The target is the toxin CcdB from Nevskiales.

Target sequence: MARFQAYRNTRPSRAEVPFLLDVQSDLVQTGSRLVVPLVRKERYGRLYTRLNLEFTVEGLAVVAAVSDLAAVDARELREAVADLAAQHAEILSAIDFLISGY

Starting antibody Fv, with VH and VL each numbered sequentially: VH: EVQLVESGGGLVQPGGSLRLSCAASGFTFSRYLIHWVRQSPGKGLEWVARINLDNGRTRYADSVKGRFTISADTSKNTAYLQMNSLRAEDTAIYYCSRWEIGSEGHLDYWGQGTLVTVSS VL: DIQMTQSPILLSASVGDRVTITCRASQDIADILAWYQQRTNGSPRLLIYSASKLQSGVPSRFSGSRSGTDFTLTISSLQPEDIADYYCQQGVDLPFTFGAGTKVEIK

The two are predicted to dock like this:
């Protein structure tokens, strides 16, 4: 697993949340990873420009549900399916807005 | 007018090879995933393989992995399915179908199909 | 793999009848289900996507619905041209998986 990679979600929630975006620093090893759910766009509802980023992963239109930021066991992040590192600045900016409000 | 036309089916002995073609027209080829789906009396409709025409990434059913290779030539708007080490259970009508990249998962257009028969 | 259990296998009805075909998913697939029609010697034709959305060019007598993991295709007034096999398909996971099919015929 690596920061800013999208992983296939193996939980039953994958019908609505097909992927998990790893946003935790690679320098921080806690046995868990902080992830942003990548939710199918049709399932997500209204988008907020500063919180929600859109991606195409595995041919699916998904929304980074930054407000649903959560920790998962690192062993759940098995299959990387996309590298979103080129968009790291936008991803981190959305997380910073959620946490700080600025 | 959207068209997908499969060709290359036929009779082949077990262990043999065939190459199927899926010629596309009437849409922007590179904006789609191309899927192969086969149909047999014993197993019904069965997904086989997919290629993302935007980035070239492929996926395969476990039953064909290592034996089949999906590919595309975007200059000819054509996808291919190379089938090696064919088995009797590969006998089916093979359809190509498309799925628009960035849409919900549904196969919105299917070709007419091409029959592959694997028999001694 | 997600299993799709379709019933009935065979459905005989009269022209004008309301026809209902059912498909059950082995796990939650949300609304990510498609219905296909296949006439004799034809290829599959998409009727319904996202459980309930009617594909362009498909007659309005076709509709789809969902209750949990149970999905229904309804033909409100069966027409002679609706004689075909019908299949459901989940679009959540690869491999995509299909129901075994329902043959609809006129009695």
């Amino acid at each position: 697993m690596a920061r800013f990679q999208a992983y296939r979600n193996t939980r039953p929630s994958r019908a609505e949340v097909p992927f998990l975006l790893d946003v935790q620093s690679d320098l921080v090893q806690t046995g868990s990873r902080l992830v942003v759910p990548l939710v199918r766009k049709e399932r997500y509802g209204r988008l907020y420009t500063r919180l929600n980023l859109e991606f195409t992963v595995e041919g699916l239109a998904v929304v980074a549900a930054v407000s649903d930021l959560a920790a998962v066991d690192a062993r759940e992040l098995r299959e990387a399916v996309a590298d979103l590192a080129a968009q790291h600045a936008e991803i981190l900016s959305a997380i910073d807005f959620l946490i700080s409000g600025y | 007018e959207v068209q997908l036309v499969e060709s290359g089916g036929g009779l082949v002995q077990p262990g043999g090879s065939l190459r199927l073609s899926c010629a596309a027209s009437g849409f922007t080829f590179s904006r789609y995933l191309i899927h192969w789906v086969r149909q047999s009396p014993g197993k019904g409709l069965e997904w086989v393989a997919r290629i993302n025409l935007d980035n070239g990434r492929t996926r395969y059913a476990d039953s064909v992995k290592g034996r089949f290779t999906i590919s595309a030539d975007t200059s000819k708007n054509t996808a291919y399915l190379q089938m090696n080490s064919l088995r009797a259970e590969d006998t089916a009508i093979y359809y190509c179908s498309r799925w628009e990249i960035g849409s919900e998962g549904h196969l919105d257009y299917w070709g007419q199909g091409t029959l592959v028969t694997v028999s001694s | 793999d997600i299993q799709m259990t379709q019933s009935p296998i065979l459905l005989s009805a009269s022209v004008g009848d309301r026809v209902t075909i059912t498909c059950r998913a082995s796990q939650d697939i949300a609304d990510i289900l498609a219905w296909y029609q296949q006439r004799t010697n034809g290829s599959p034709r998409l009727l319904i996507y996202s459980a309930s959305k009617l594909q362009s060019g498909v007659p309005s007598r076709f509709s789809g619905s969902r209750s949990g993991t149970d999905f229904t295709l309804t033909i409100s007034s069966l027409q002679p041209e609706d004689i075909a096999d019908y299949y459901c398909q989940q679009g959540v996971d690869l491999p995509f998986t299909f129901g075994a099919g329902t043959k609809v015929e006129i009695k």

All structures and outcomes here reflect how a predictive model saw the interface, and none was measured in the lab.

The first mutant combined VH I101L and G102W in CDR-H3 with VL V92L in CDR-L3. I101 had grazed target T56 and G59, G102 had made a backbone-to-backbone hydrogen bond with target G59, and V92 had packed against target R14 and A15. The mutant scored far below the starting design. It could not be placed confidently, perhaps because tryptophan crowded the closely paired backbones, though any of the mutations could have contributed.

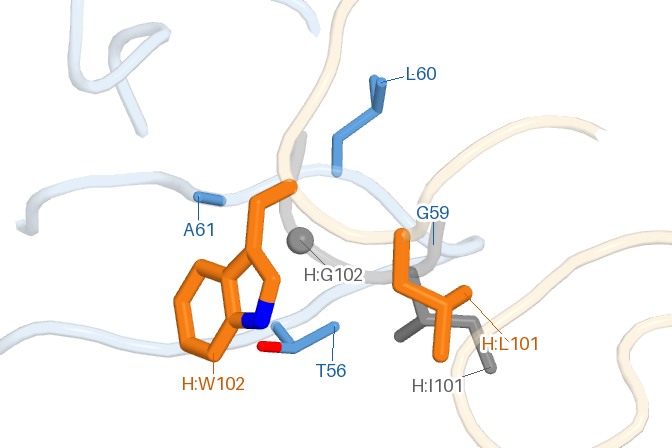
VH G102W and I101L overlaid on the earlier pose near target T56, G59, L60 and A61, with old side chains gray, new ones orange and target residues blue. Each close-up shows one of several predicted models, with close polar atoms joined by dashes; only those that persist from model to model count as bonds in the text.

VH L33K and G102D came next, with VL I32V. L33 had lightly touched target E58, and I32 had rested against target R40. This set was predicted to impair binding severely and gave no reliable pose. It again removed the glycine paired with target G59, a possible but unisolated cause.

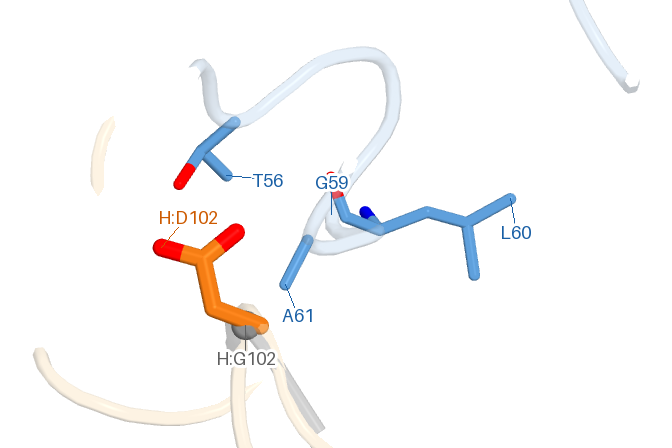
VH G102D overlaid on the earlier pose near target T56, G59, L60 and A61.

Another mutant joined VH G102S and E104D to VL S50L. Besides the glycine's backbone bond, these positions involved target E42: E104 had packed against it despite their shared charge, and S50 had brushed it. The calculation strongly disfavored the combination and found no clear pose. Even serine may have been too much at VH 102, or leucine may have suited the acidic surroundings poorly.

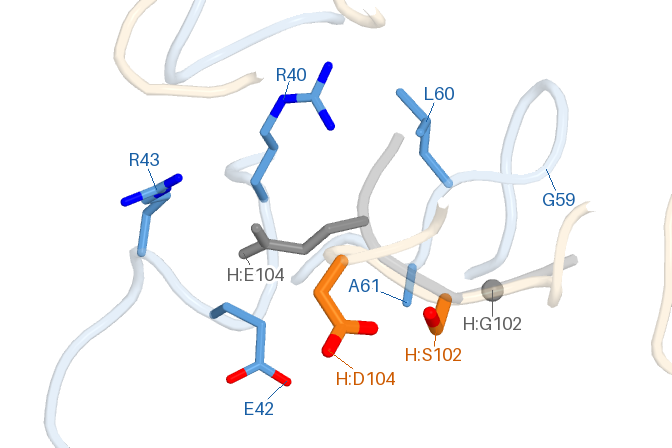
VH G102S and E104D with target R40, E42, R43, G59, L60 and A61.

VL D31Q changed a CDR-L1 aspartate that had packed against target R43 and formed a salt bridge with it. The mutation was predicted to diminish binding, and the pose became uncertain. Glutamine is polar but neutral, so the lost charge pairing was the likely reason.

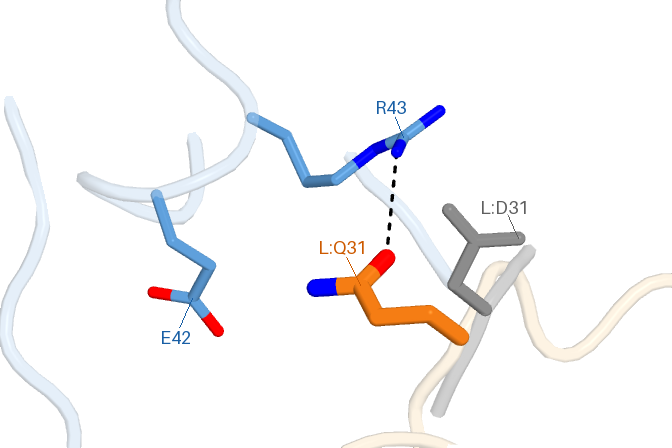
VL D31Q with target E42 and R43.

VH I101T and G102R were tried with VL V92I, altering the residues that had met target T56 and G59 and target R14 and A15. The result fell far below the starting design, with no dependable placement. Replacement of G102 was once more a suspect, although the other mutations were not cleared.

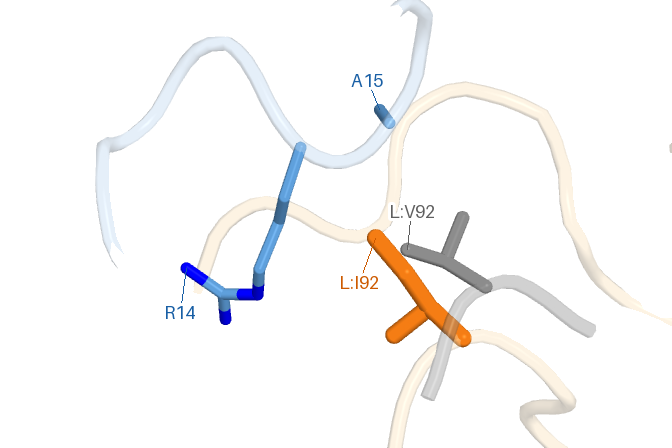
VL V92I with target R14 and A15.

VL Q27H replaced a CDR-L1 residue that had only just reached target R14. Predicted binding was essentially unchanged, and the mutation was not kept. Histidine made equally faint contact, suggesting a peripheral position. A salt bridge appeared between VH R59 and target E79 without an overall gain.

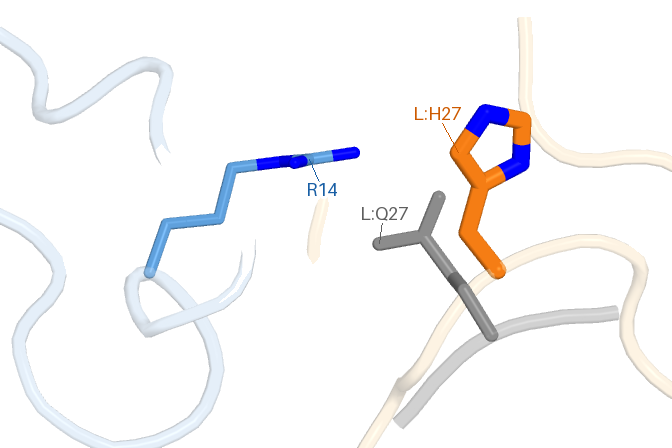
VL Q27H with target R14.

The next mutant carried VH E104D with VL I32V and G91S. E104 had lain against target E42, while I32 had packed on target R40 and G91 had skimmed it. Together the mutations were predicted to improve binding, and the mutant became the best design so far. D104 stayed against E42 and added a backbone hydrogen bond to R40, V32 kept its packing, and S91 still made only light contact. VH R59 also paired with target E79, and VL A30 packed against target A15. Shorter side chains may have let the loops settle closer, but no single mutation could be credited.

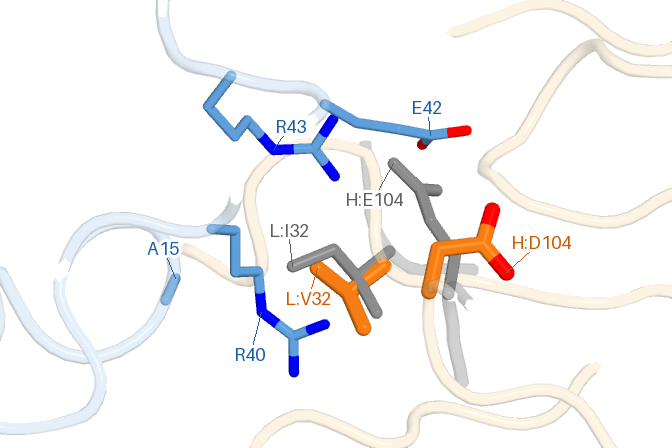
VH E104D and VL I32V with target A15, R40, E42 and R43.

On that background, VH R59N was paired with the reversion VH D104E. R59, in CDR-H2, had formed salt bridges with target E58 and E79 while sitting near the like-charged target R8. D104 had contacted target R40 and E42. The pair scored far below the best design so far and lacked a convincing pose. Asparagine may have offered too little in place of the salt bridges, or the longer glutamate may have unsettled CDR-H3.

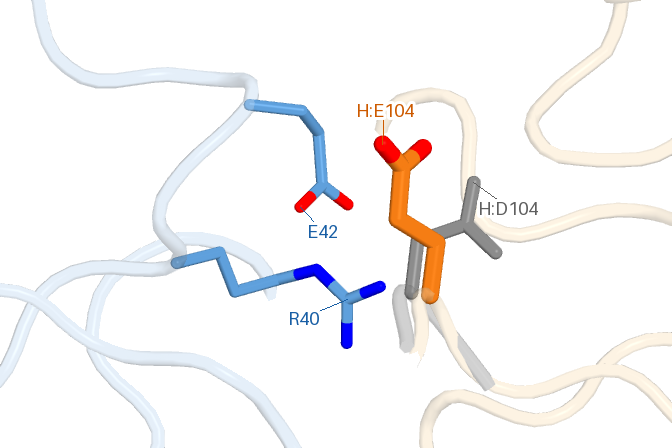
VH D104E with target R40 and E42.

VH R57W and G105E altered residues that by then only grazed target V81 and L60, respectively. The calculation heavily disfavored this mutant and could not place it reliably. Such faint contacts did not explain so large a drop, though losing a CDR-H3 glycine could have changed the loop's shape.

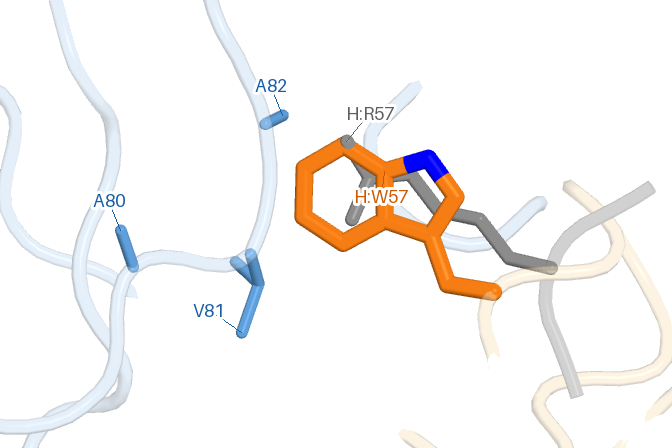
VH R57W with target A80, V81 and A82.

VH G102D returned alongside VL D28A and S91Q. G102 still bonded to the backbone of target G59, while D28 and S91 lightly touched target A15 and R40, respectively. A steep loss of binding was predicted, and no clear pose emerged. This matched the earlier G102 mutants without isolating the cause.

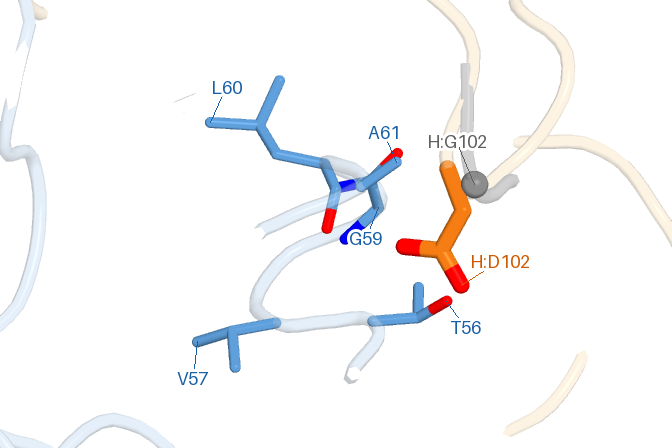
VH G102D overlaid on the earlier pose near target T56, V57, G59, L60 and A61.

VH R31D in CDR-H1 was combined with VH N52I in CDR-H2. R31 had made no consistent target contact, and N52 had brushed target G59. The mutant scored above the best design so far, and both mutations were carried forward. I52 packed against target E58, while D31 stayed clear of the target and VH R59 lost its salt bridge to E58. Nonpolar packing along the glutamate's side chain plausibly helped, but an indirect effect of the charge reversal could not be excluded.

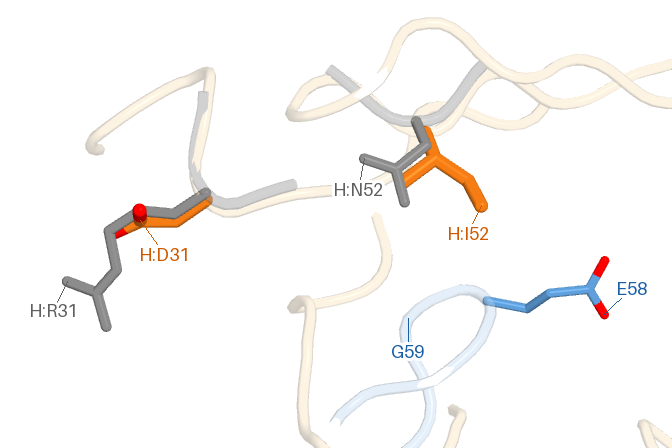
VH N52I and R31D with target E58 and G59.

VH Y32T, I52L and D54Q followed. Of the old residues, only I52 had a steady contact, with target E58. The calculation disfavored this set. L52 still packed against E58, T32 and Q54 made no lasting contact, and VH I101 gained packing against target G59. The contacts therefore left the decline unexplained.

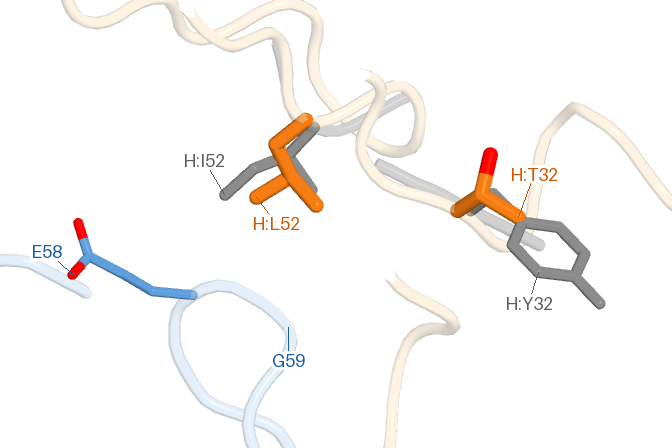
VH I52L and Y32T with target E58 and G59.

VH R59W removed the arginine that paired with target E79 and lay near target R8. It scored level with the best design so far and was not adopted. W59 packed against target E58 and VH R57 regained a salt bridge to that residue, while VL V92 lost its packing on target R14. Gains and losses may have cancelled, and arginine did not appear essential here.

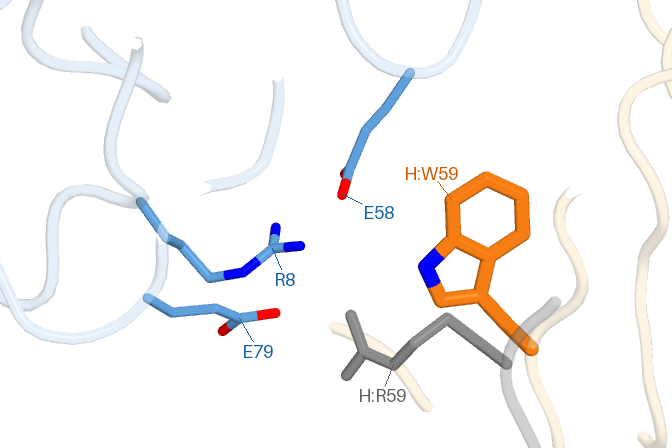
VH R59W with target R8, E58 and E79.

VH H106Y changed a CDR-H3 residue with no steady target contact. It was predicted to boost binding and was carried forward. Y106 packed against target E42 and hydrogen-bonded to it, while the salt bridge from VL K53 to E42 disappeared. Tyrosine's longer reach probably let its ring and hydroxyl engage the glutamate, outweighing the lost ion pair.

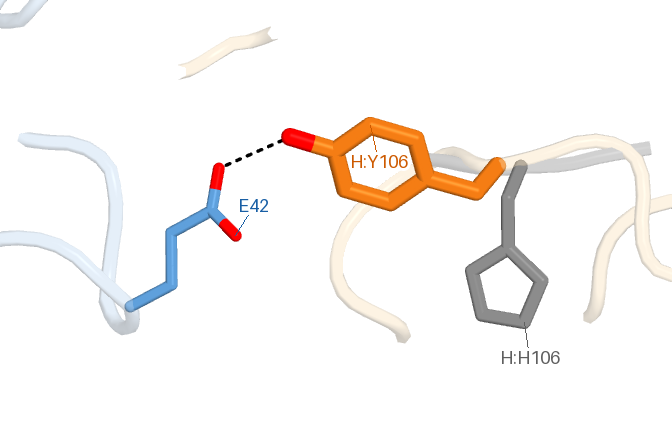
VH H106Y with target E42.

VL S91E replaced a serine that had by then acquired a backbone hydrogen bond to target R40. The mutation was predicted to impair binding. E91 made only faint contact with R40 and formed no salt bridge. VH Y106 also lost its hold on target E42, which paired with VL K53 again. The larger, charged side chain seemed to disturb the neighboring interactions.

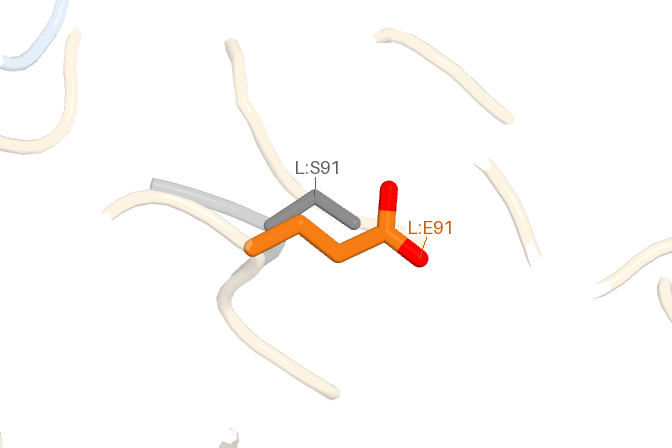
Close-up of VL S91E.

VH G102W was then tested alone, at the glycine bonded to the backbone of target G59. It scored far below the best design so far, with no trustworthy pose. Tryptophan was thus sufficient to cause the predicted loss. Since mutants with serine, aspartate or arginine here had also fared badly, the loop probably needed glycine's small size or backbone flexibility.

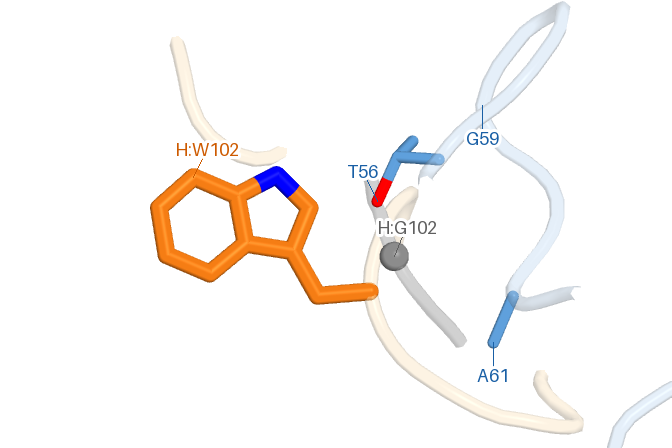
VH G102W overlaid on the earlier pose near target T56, G59 and A61.

The best design overall carried VH R31D, N52I, E104D and H106Y with VL I32V and G91S. It scored far above the starting design and had a confidently predicted interface.

Final sequence: VH: EVQLVESGGGLVQPGGSLRLSCAASGFTFSDYLIHWVRQSPGKGLEWVARIILDNGRTRYADSVKGRFTISADTSKNTAYLQMNSLRAEDTAIYYCSRWEIGSDGYLDYWGQGTLVTVSS VL: DIQMTQSPILLSASVGDRVTITCRASQDIADVLAWYQQRTNGSPRLLIYSASKLQSGVPSRFSGSRSGTDFTLTISSLQPEDIADYYCQQSVDLPFTFGAGTKVEIK

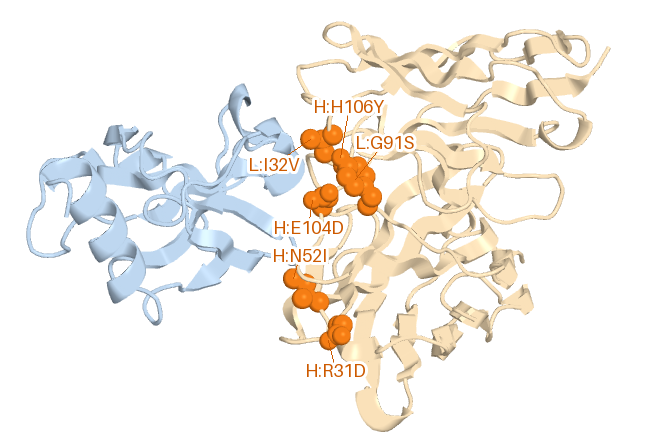
The final complex, with the target pale blue, the binder pale orange and side chains that differ from the start as orange spheres.

The predictions favored a CDR-H3 lying close against the target's backbone, with glycine at VH 102. In the final model, VH W99 and G102 hydrogen-bonded to the backbone of target G59, and VH S103 to that of target A61. Target E42 was best served by tyrosine at VH 106, with a further hydrogen bond from VL S50. Target E58 took a positive charge from VH R50 and nonpolar packing from VH I52.

On the target's basic side, the calculation favored an acid at VL 31 opposite R43, while VL D93 paired with R14. Small nonpolar residues at VL 30 and 92 covered target R14, A15 and E16. Target R40 was met by compact residues, with packing from VL V32 and backbone hydrogen bonds from VH D104 and VL S91. The clearest things to avoid, by these predictions, were replacing VH G102, neutralizing VL D31 and putting glutamate at VL 91.